# Side-chain replacements in a minibinder against a Microbacterium macro domain protein

The target is a macro domain-containing protein from Microbacterium, possibly one domain of it, with the sequence: LLRVPADAIVNPWNRNYMPRWLRPGGISGQLQAATGPGPWDELASHGLLQLGEAVVTSAGQLTTARSLIHVAGLNLLWRASPRSVALSVHSAVEAAVAHRFATITMPLIGAGHGHLSADASRSTIHAALGELRHVPLPQPLAVCIVELPAAAA

The starting design is a 77-residue minibinder: MSKSDKKFIKKVKKMLKQLKKKGKKNPKALDYLKMMEKSLSEKDFDKIEKILEKMLKELPKDIDFDFIFDGDFFDDD

The predicted pose of the binder on its target:
């Protein structure tokens, strides 16, 4: 995910609630290590998010993208659902359109910490993108779904 | 019920146990805890999440929620 150049990378996030002693793991942890704290300070200023809401931040020190699109795919119990994944995909695309991004990359939202299977997440993402293909966009948008190897998860 | 669902239920039970310990002197926290325990017995996790949201908005000054979660709650396994 982090090595794929794009205008933005989708961060599979929660409703913006983390205990102060807990560092993000998985993809969010890898992003934080690569970006440094700046994007996460920006994200923190938004407070509690609605389920499926997207927040755009800078990419900090990460050089393969200009921005991060943080999506609240996990509820306050850190659980995902097909509904939260679909909402997140729709919000990520809307944010990309509003920022005039030509390319975005995203992982399987809700897989891992969200307790959603990779198959369920993949199917939901593809279905949501399929619905969005019927919506006229002001310019082309390329969405690249990048999956982590099962051993890395 | 899957292994993931059983682990999730166990994590929620641990969260409620910690909340009970930290909020036992706060009448509003005890009311919310009672509602969340009932919702857990019904396996209504959406309702638990909504009640937790109300607690975060109404009671952050009274209860430090940083102490009701442990590392296992956020484990993806």
């Amino acid at each position: 995910l982090l090595r794929v150049p794009a205008d933005a990378i989708v961060n599979p996030w929660n409703r913006n609630y983390m205990p102060r002693w807990l560092r993000p793991g998985g993809i969010s942890g890898q992003l934080q290590a690569a970006t440094g704290p700046g994007p996460w300070d920006e994200l923190a200023s938004h407070g509690l998010l609605q389920l499926g809401e997207a927040v755009v931040t800078s990419a900090g020190q990460l050089t393969t993208a200009r921005s991060l699109i943080h999506v609240a795919g996990l509820n306050l119990l850190w659980r995902a659902s097909p509904r939260s994944v679909a909402l997140s995909v729709h919000s990520a695309v809307e944010a990309a359109v509003a920022h005039r991004f030509a390319t975005i990359t995203m992982p399987l939202i809700g897989a891992g910490h969200g307790h959603l299977s990779a198959d369920a997440s993949r199917s939901t993402i593809h279905a949501a993108l399929g619905e969005l293909r019927h919506v006229p966009l002001p310019q082309p948008l390329a969405v690249c779904i990048v999956e982590l190897p099962a051993a890395a998860a | 019920m899957s292994k993931s669902d059983k682990k999730f239920i166990k994590k929620v039970k641990k969260m409620l146990k910690q909340l009970k310990k930290k909020g036992k002197k706060n009448p509003k926290a005890l009311d919310y805890l009672k509602m969340m325990e009932k919702s857990l017995s019904e396996k209504d996790f959406d309702k638990i999440e909504k009640i937790l949201e109300k607690m975060l908005k109404e009671l952050p000054k009274d209860i430090d929620f940083d102490f009701i979660f442990d590392g296992d709650f956020f484990d993806d396994d």

The site is built from target loops. L76, L77 and W78 form a hydrophobic stretch, Y17, P19, W21 and L22 add further nonpolar surface, and R15, R20 and R79 supply positive charge. The binder meets these with helices 1, 3 and 4 and nearby loops.

All structures and outcomes here are computed predictions rather than measurements. Each step makes replacements in the parent, the best design so far, and is compared with it.

## 1. D64→P and F69→L

With D64→P and F69→L, the design ranks about level with the parent and is not kept. Binder D64 forms a salt bridge with target R20, which proline cannot make. Position 69 trades target Y17 and P19 for W78 as the pose shifts. Neither original interaction seems indispensable in this combination.

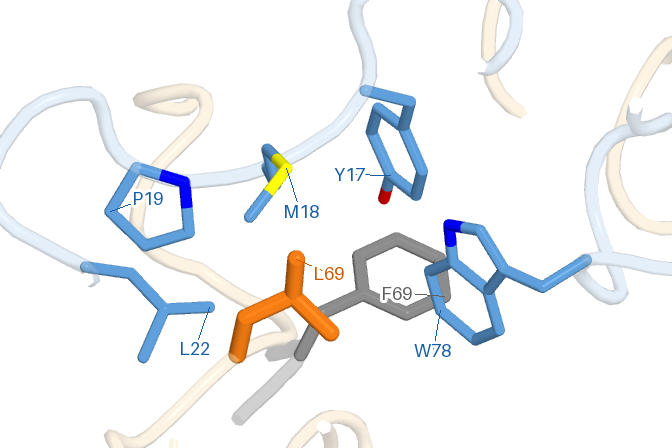
F69→L is shown near target Y17, P19 and W78, with the old side chain gray, the new one orange and target residues blue. These views use one predicted model apiece and draw its polar contacts as dashes; a bond that most other predictions lack is treated as absent in the text.

## 2. D64→L

D64→L ranks worse. The carboxylate that pairs with target R20 is gone, and the binder cannot be placed reliably. Since step 1 tolerates losing that bridge, charge is an incomplete explanation; leucine may suit this binder loop less well than proline.

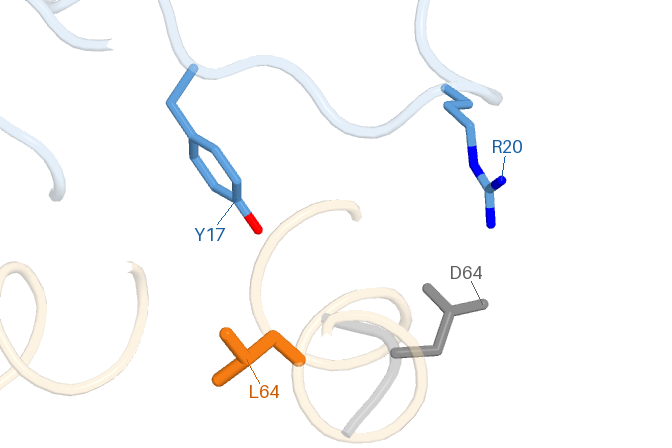
D64→L is shown beside target Y17 and R20.

## 3. F69→V and D70→M

The pair F69→V and D70→M leaves the ranking essentially unchanged, and the parent stays. In a shifted pose, the small valine loses touch with target Y17 and P19, while methionine reaches them from the adjoining loop. One hydrophobic side chain may be standing in for another.

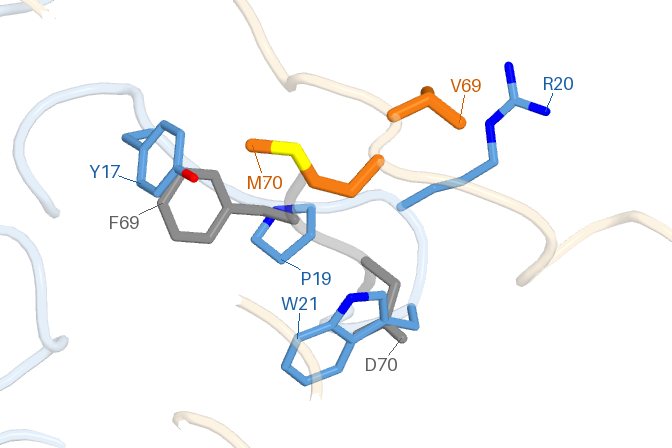
F69→V and D70→M appear with target Y17, P19, R20 and W21.

## 4. S4→H, F45→Y, F73→L and D75→S

Together, S4→H, F45→Y, F73→L and D75→S score about the same as the parent and are set aside. Binder H4, in helix 1, lies against target H115 and S117, and loop position 73 moves from target L77 to W78. Positions 45 and 75 make little contact before or after. The new contacts bring no net advantage.

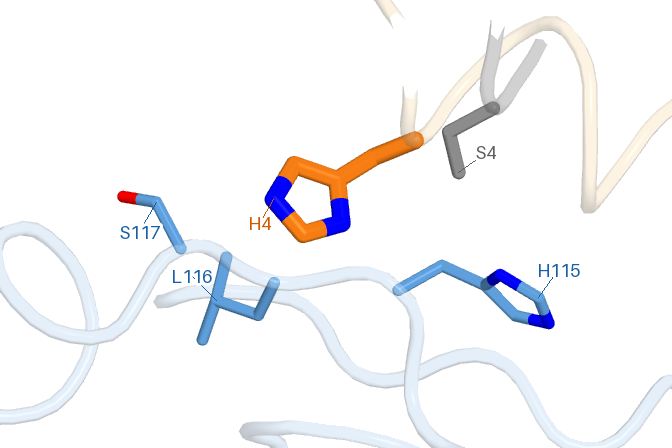
S4→H is drawn with target H115, L116 and S117.

## 5. E49→D

E49→D ranks alongside the parent, which is retained. This helix 3 glutamate forms a salt bridge with target R15 and a hydrogen bond to the backbone of target L76. Aspartate, one methylene shorter, preserves both while giving up contact with target L77, which suggests that the carboxylate matters more than the length.

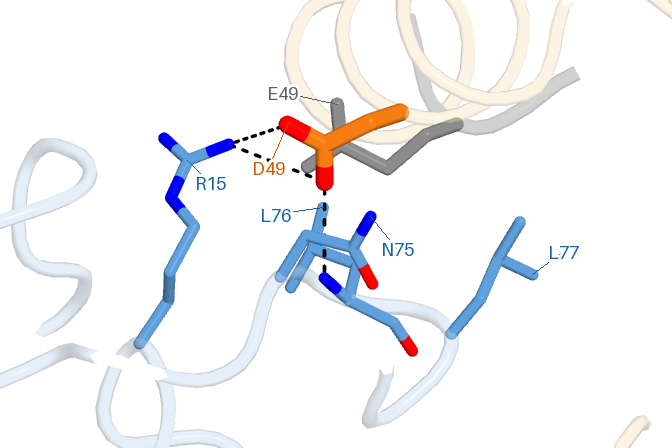
E49→D is shown among target R15, N75, L76 and L77.

## 6. E49→R, D64→L, F69→I and F74→L

Combining E49→R, D64→L, F69→I and F74→L makes the modelled interaction far weaker. No dependable pose emerges. Arginine would bring positive charge toward target R15, and D64→L is already unfavorable alone, but the loss cannot be apportioned among the four replacements.

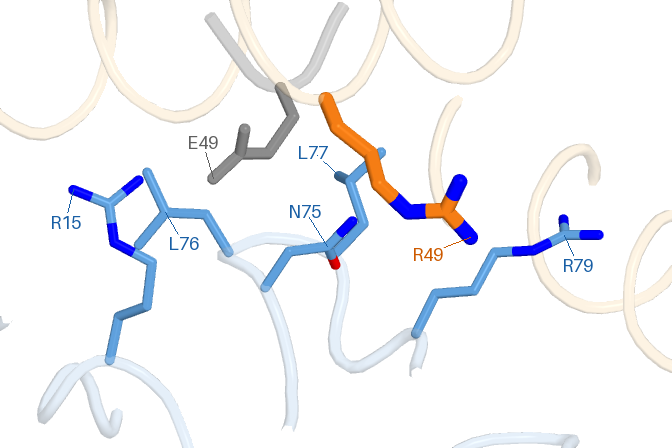
E49→R appears with target R15, N75, L76, L77 and R79.

## 7. E49→Q and F74→E

The variant carrying E49→Q and F74→E scores below the parent. Its placement is uncertain, so any explanation rests on the old contacts. Glutamine lacks the charge that pairs with target R15, while glutamate puts a charge where binder F74 rests on nonpolar target P19, L22 and W78. Either could be costly.

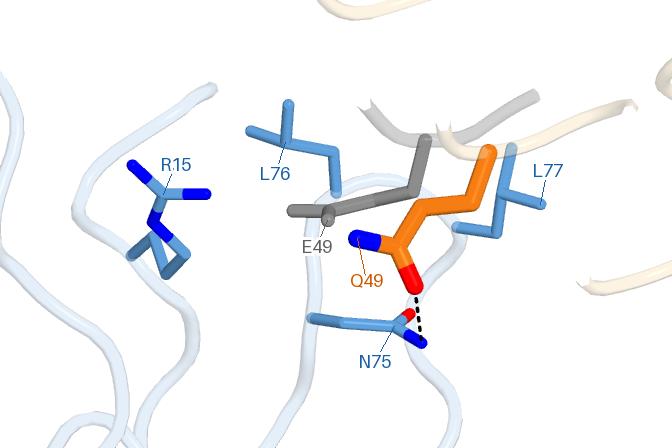
E49→Q is drawn beside target R15, N75, L76 and L77.

## 8. F69→Y

F69→Y makes no appreciable difference to the ranking and is not adopted. The pose shifts, and this helix 4 ring keeps target Y17 but loses P19. Target P19 also parts from binder F74. The added hydroxyl finds no evident hydrogen-bond partner on the target.

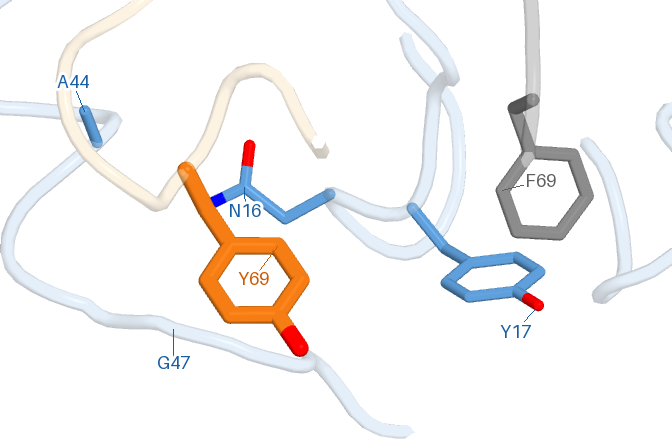
F69→Y is shown with target N16, Y17, A44 and G47.

## 9. E53→L and F74→Y

With E53→L and F74→Y, the design ranks worse. Binder E53 ordinarily pairs with target R15 and touches target L48 and L76. Leucine removes that charge, and tyrosine brings a hydroxyl to the nonpolar patch around binder position 74. Without a trustworthy pose or single replacements, the cause remains open.

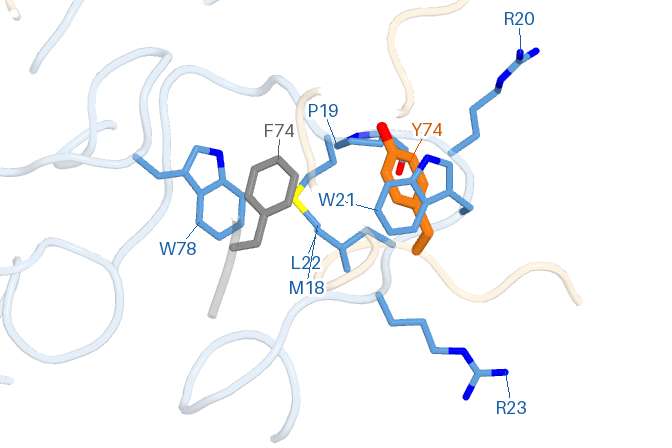
F74→Y appears near target P19, W21, L22 and W78.

## 10. F73→V

F73→V scores on a par with the parent, which stands. Valine gives up the ring's contact with target L77, and in the shifted pose binder I68 meets target Y17. As in step 4, an aromatic residue at position 73 appears optional.

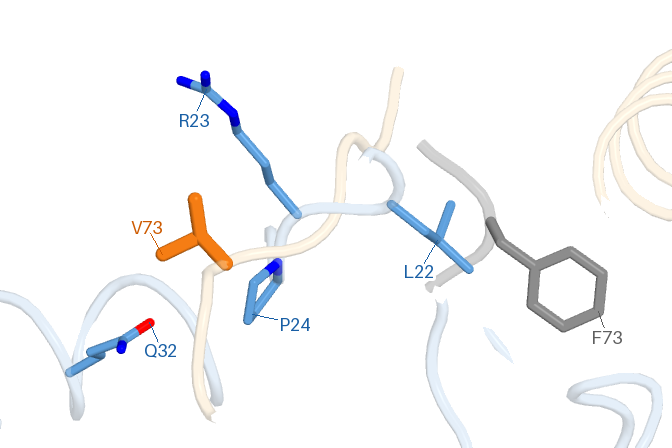
F73→V is drawn with target L22, R23, P24 and Q32.

## 11. I48→V

After I48→V the modelled interaction is about as strong as before, so isoleucine stays. Although one carbon smaller, valine still reaches target L77 from helix 3. The pose adjusts, bringing binder V12 to target L77 and binder M15 to target W78, which may offset contacts lost at target Y17, P19 and L48.

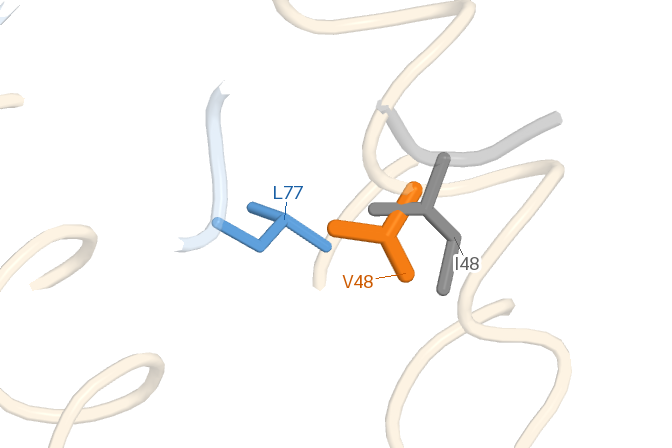
I48→V is shown next to target L77.

## 12. E49→F

E49→F ranks far worse. The prediction yields no credible arrangement of the complex. A phenyl ring can neither pair with target R15 nor replace the hydrogen bond to the L76 backbone, and its bulk may crowd the site. With steps 5 to 7, this single replacement suggests that binder position 49 needs an acid.

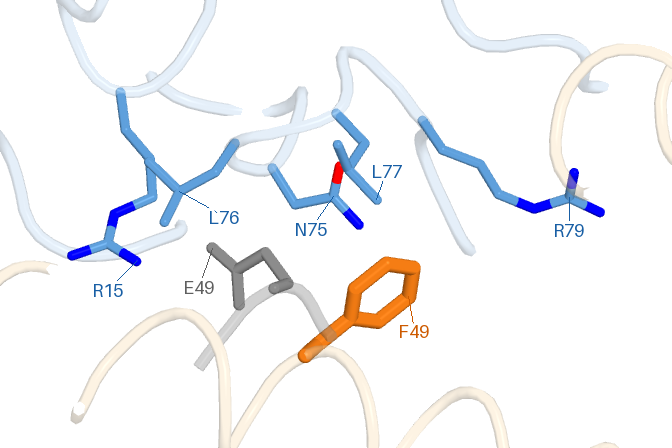
E49→F appears among target R15, N75, L76, L77 and R79.

## 13. E49→D and E53→A

The pair E49→D and E53→A scores above the parent, and both are carried forward. Binder D49 holds target R15 and the L76 backbone, while alanine gives up the second salt bridge to R15 and only grazes its neighbors. Elsewhere, binder F65 and D66 gain backbone hydrogen bonds to target Y17, and binder F67 meets target R20.

Because E49→D alone is neutral, the gain points to E53→A, at least alongside aspartate. A small side chain on helix 3 may let helix 4 settle closer to the target.

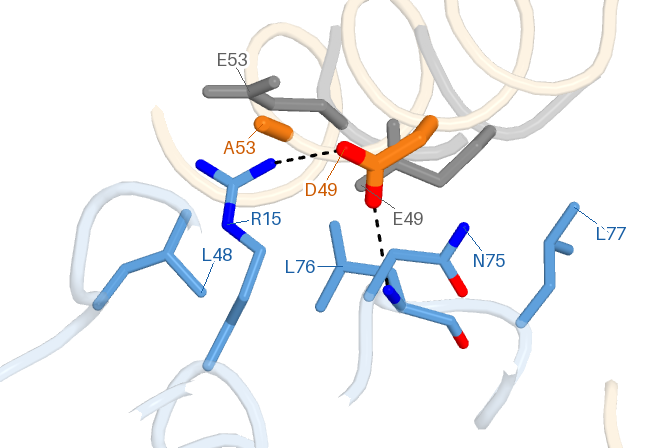
E49→D and E53→A are shown with target R15, L48, N75, L76 and L77.

## 14. D46→E

D46→E ranks about the same as the new parent and is dropped. The helix 3 aspartate has no lasting target contact, and the longer glutamate merely brushes target R83, apparently too lightly for the opposite charges to help.

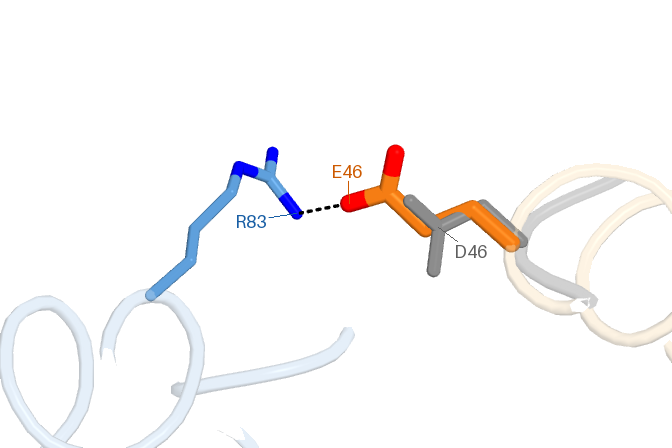
D46→E is drawn beside target R83.

## 15. K50→E

K50→E strengthens the modelled interaction and joins the parent. Neither side chain at this helix 3 position touches the target consistently. Binder L56 gains target L48 while binder F67 loses target W21, which hardly explains the result. Reversing the charge may improve longer-range attraction to this arginine-rich site.

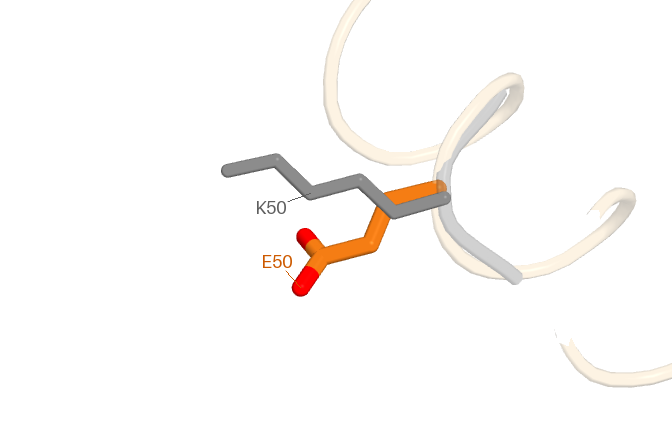
K50→E is shown with no target residue close enough to be drawn.

## 16. F8→L, D62→K, F67→A and F69→Y

With F8→L, D62→K, F67→A and F69→Y, the design ranks far better, and all four are kept. In the parent, binder F69 touches only target Y17. Tyrosine now lies against target Y17, P19, W21 and W78 and hydrogen-bonds to the L76 backbone, linking two loops of the site.

Binder L8 retains target L77 and R79, and binder V12 and M15 close onto L77. Alanine at 67 relinquishes target R20, and position 62 makes no stable contact either way. Some other contacts go, including binder F65's backbone hydrogen bond to target Y17.

Tyrosine has the most conspicuous new contacts, yet F69→Y alone is neutral in step 8. The smaller residues at 8 and 67, or the inherited replacements, may allow it to seat differently, so the gain belongs to the combination.

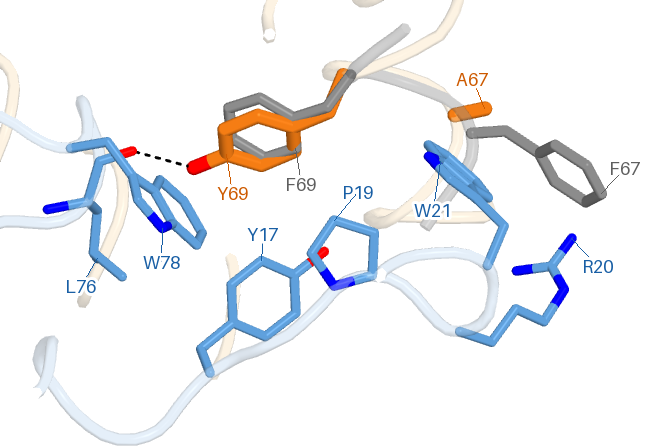
F69→Y and F67→A appear with target Y17, P19, R20, W21, L76 and W78.

## The resulting design and the target's preferences

The best design comes from step 16 and ranks far above the start. It carries F8→L, E49→D, K50→E, E53→A, D62→K, F67→A and F69→Y.

Its sequence is: MSKSDKKLIKKVKKMLKQLKKKGKKNPKALDYLKMMEKSLSEKDFDKIDEILAKMLKELPKKIDFDAIYDGDFFDDD

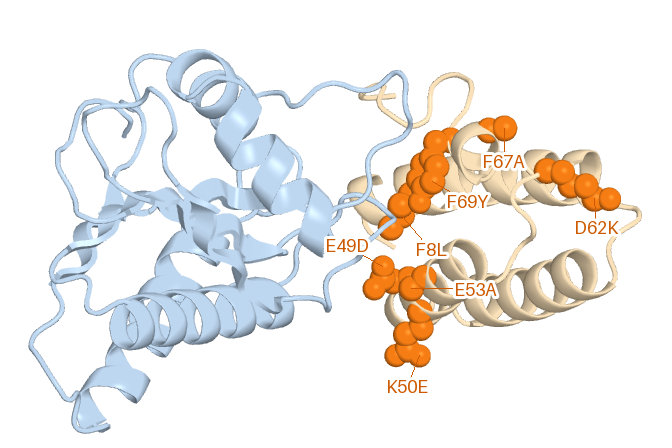
The whole complex is shown with the target pale blue, the binder pale orange and side chains that differ from the start as orange spheres.

The predictions favor hydrophobic cover for target L77, supplied by binder L8, V12, M15, F45, I48, L52 and F73, with smaller nonpolar residues tolerated at 48 and 73 in the starting design. They also favor acids facing the target's arginines: aspartate or glutamate at binder 49 for R15 and the L76 backbone, and binder D64 and D66 for R20. In the best combination, binder Y69 and F74 span target P19 and W78, position 53 is small, and position 50 is acidic.

The replacements to avoid, on these predictions, are phenylalanine at 49, probably any other non-acidic residue there, and leucine at 64. Binder F74 is best left alone, since every variant replacing it ranks worse, although each also carries other changes.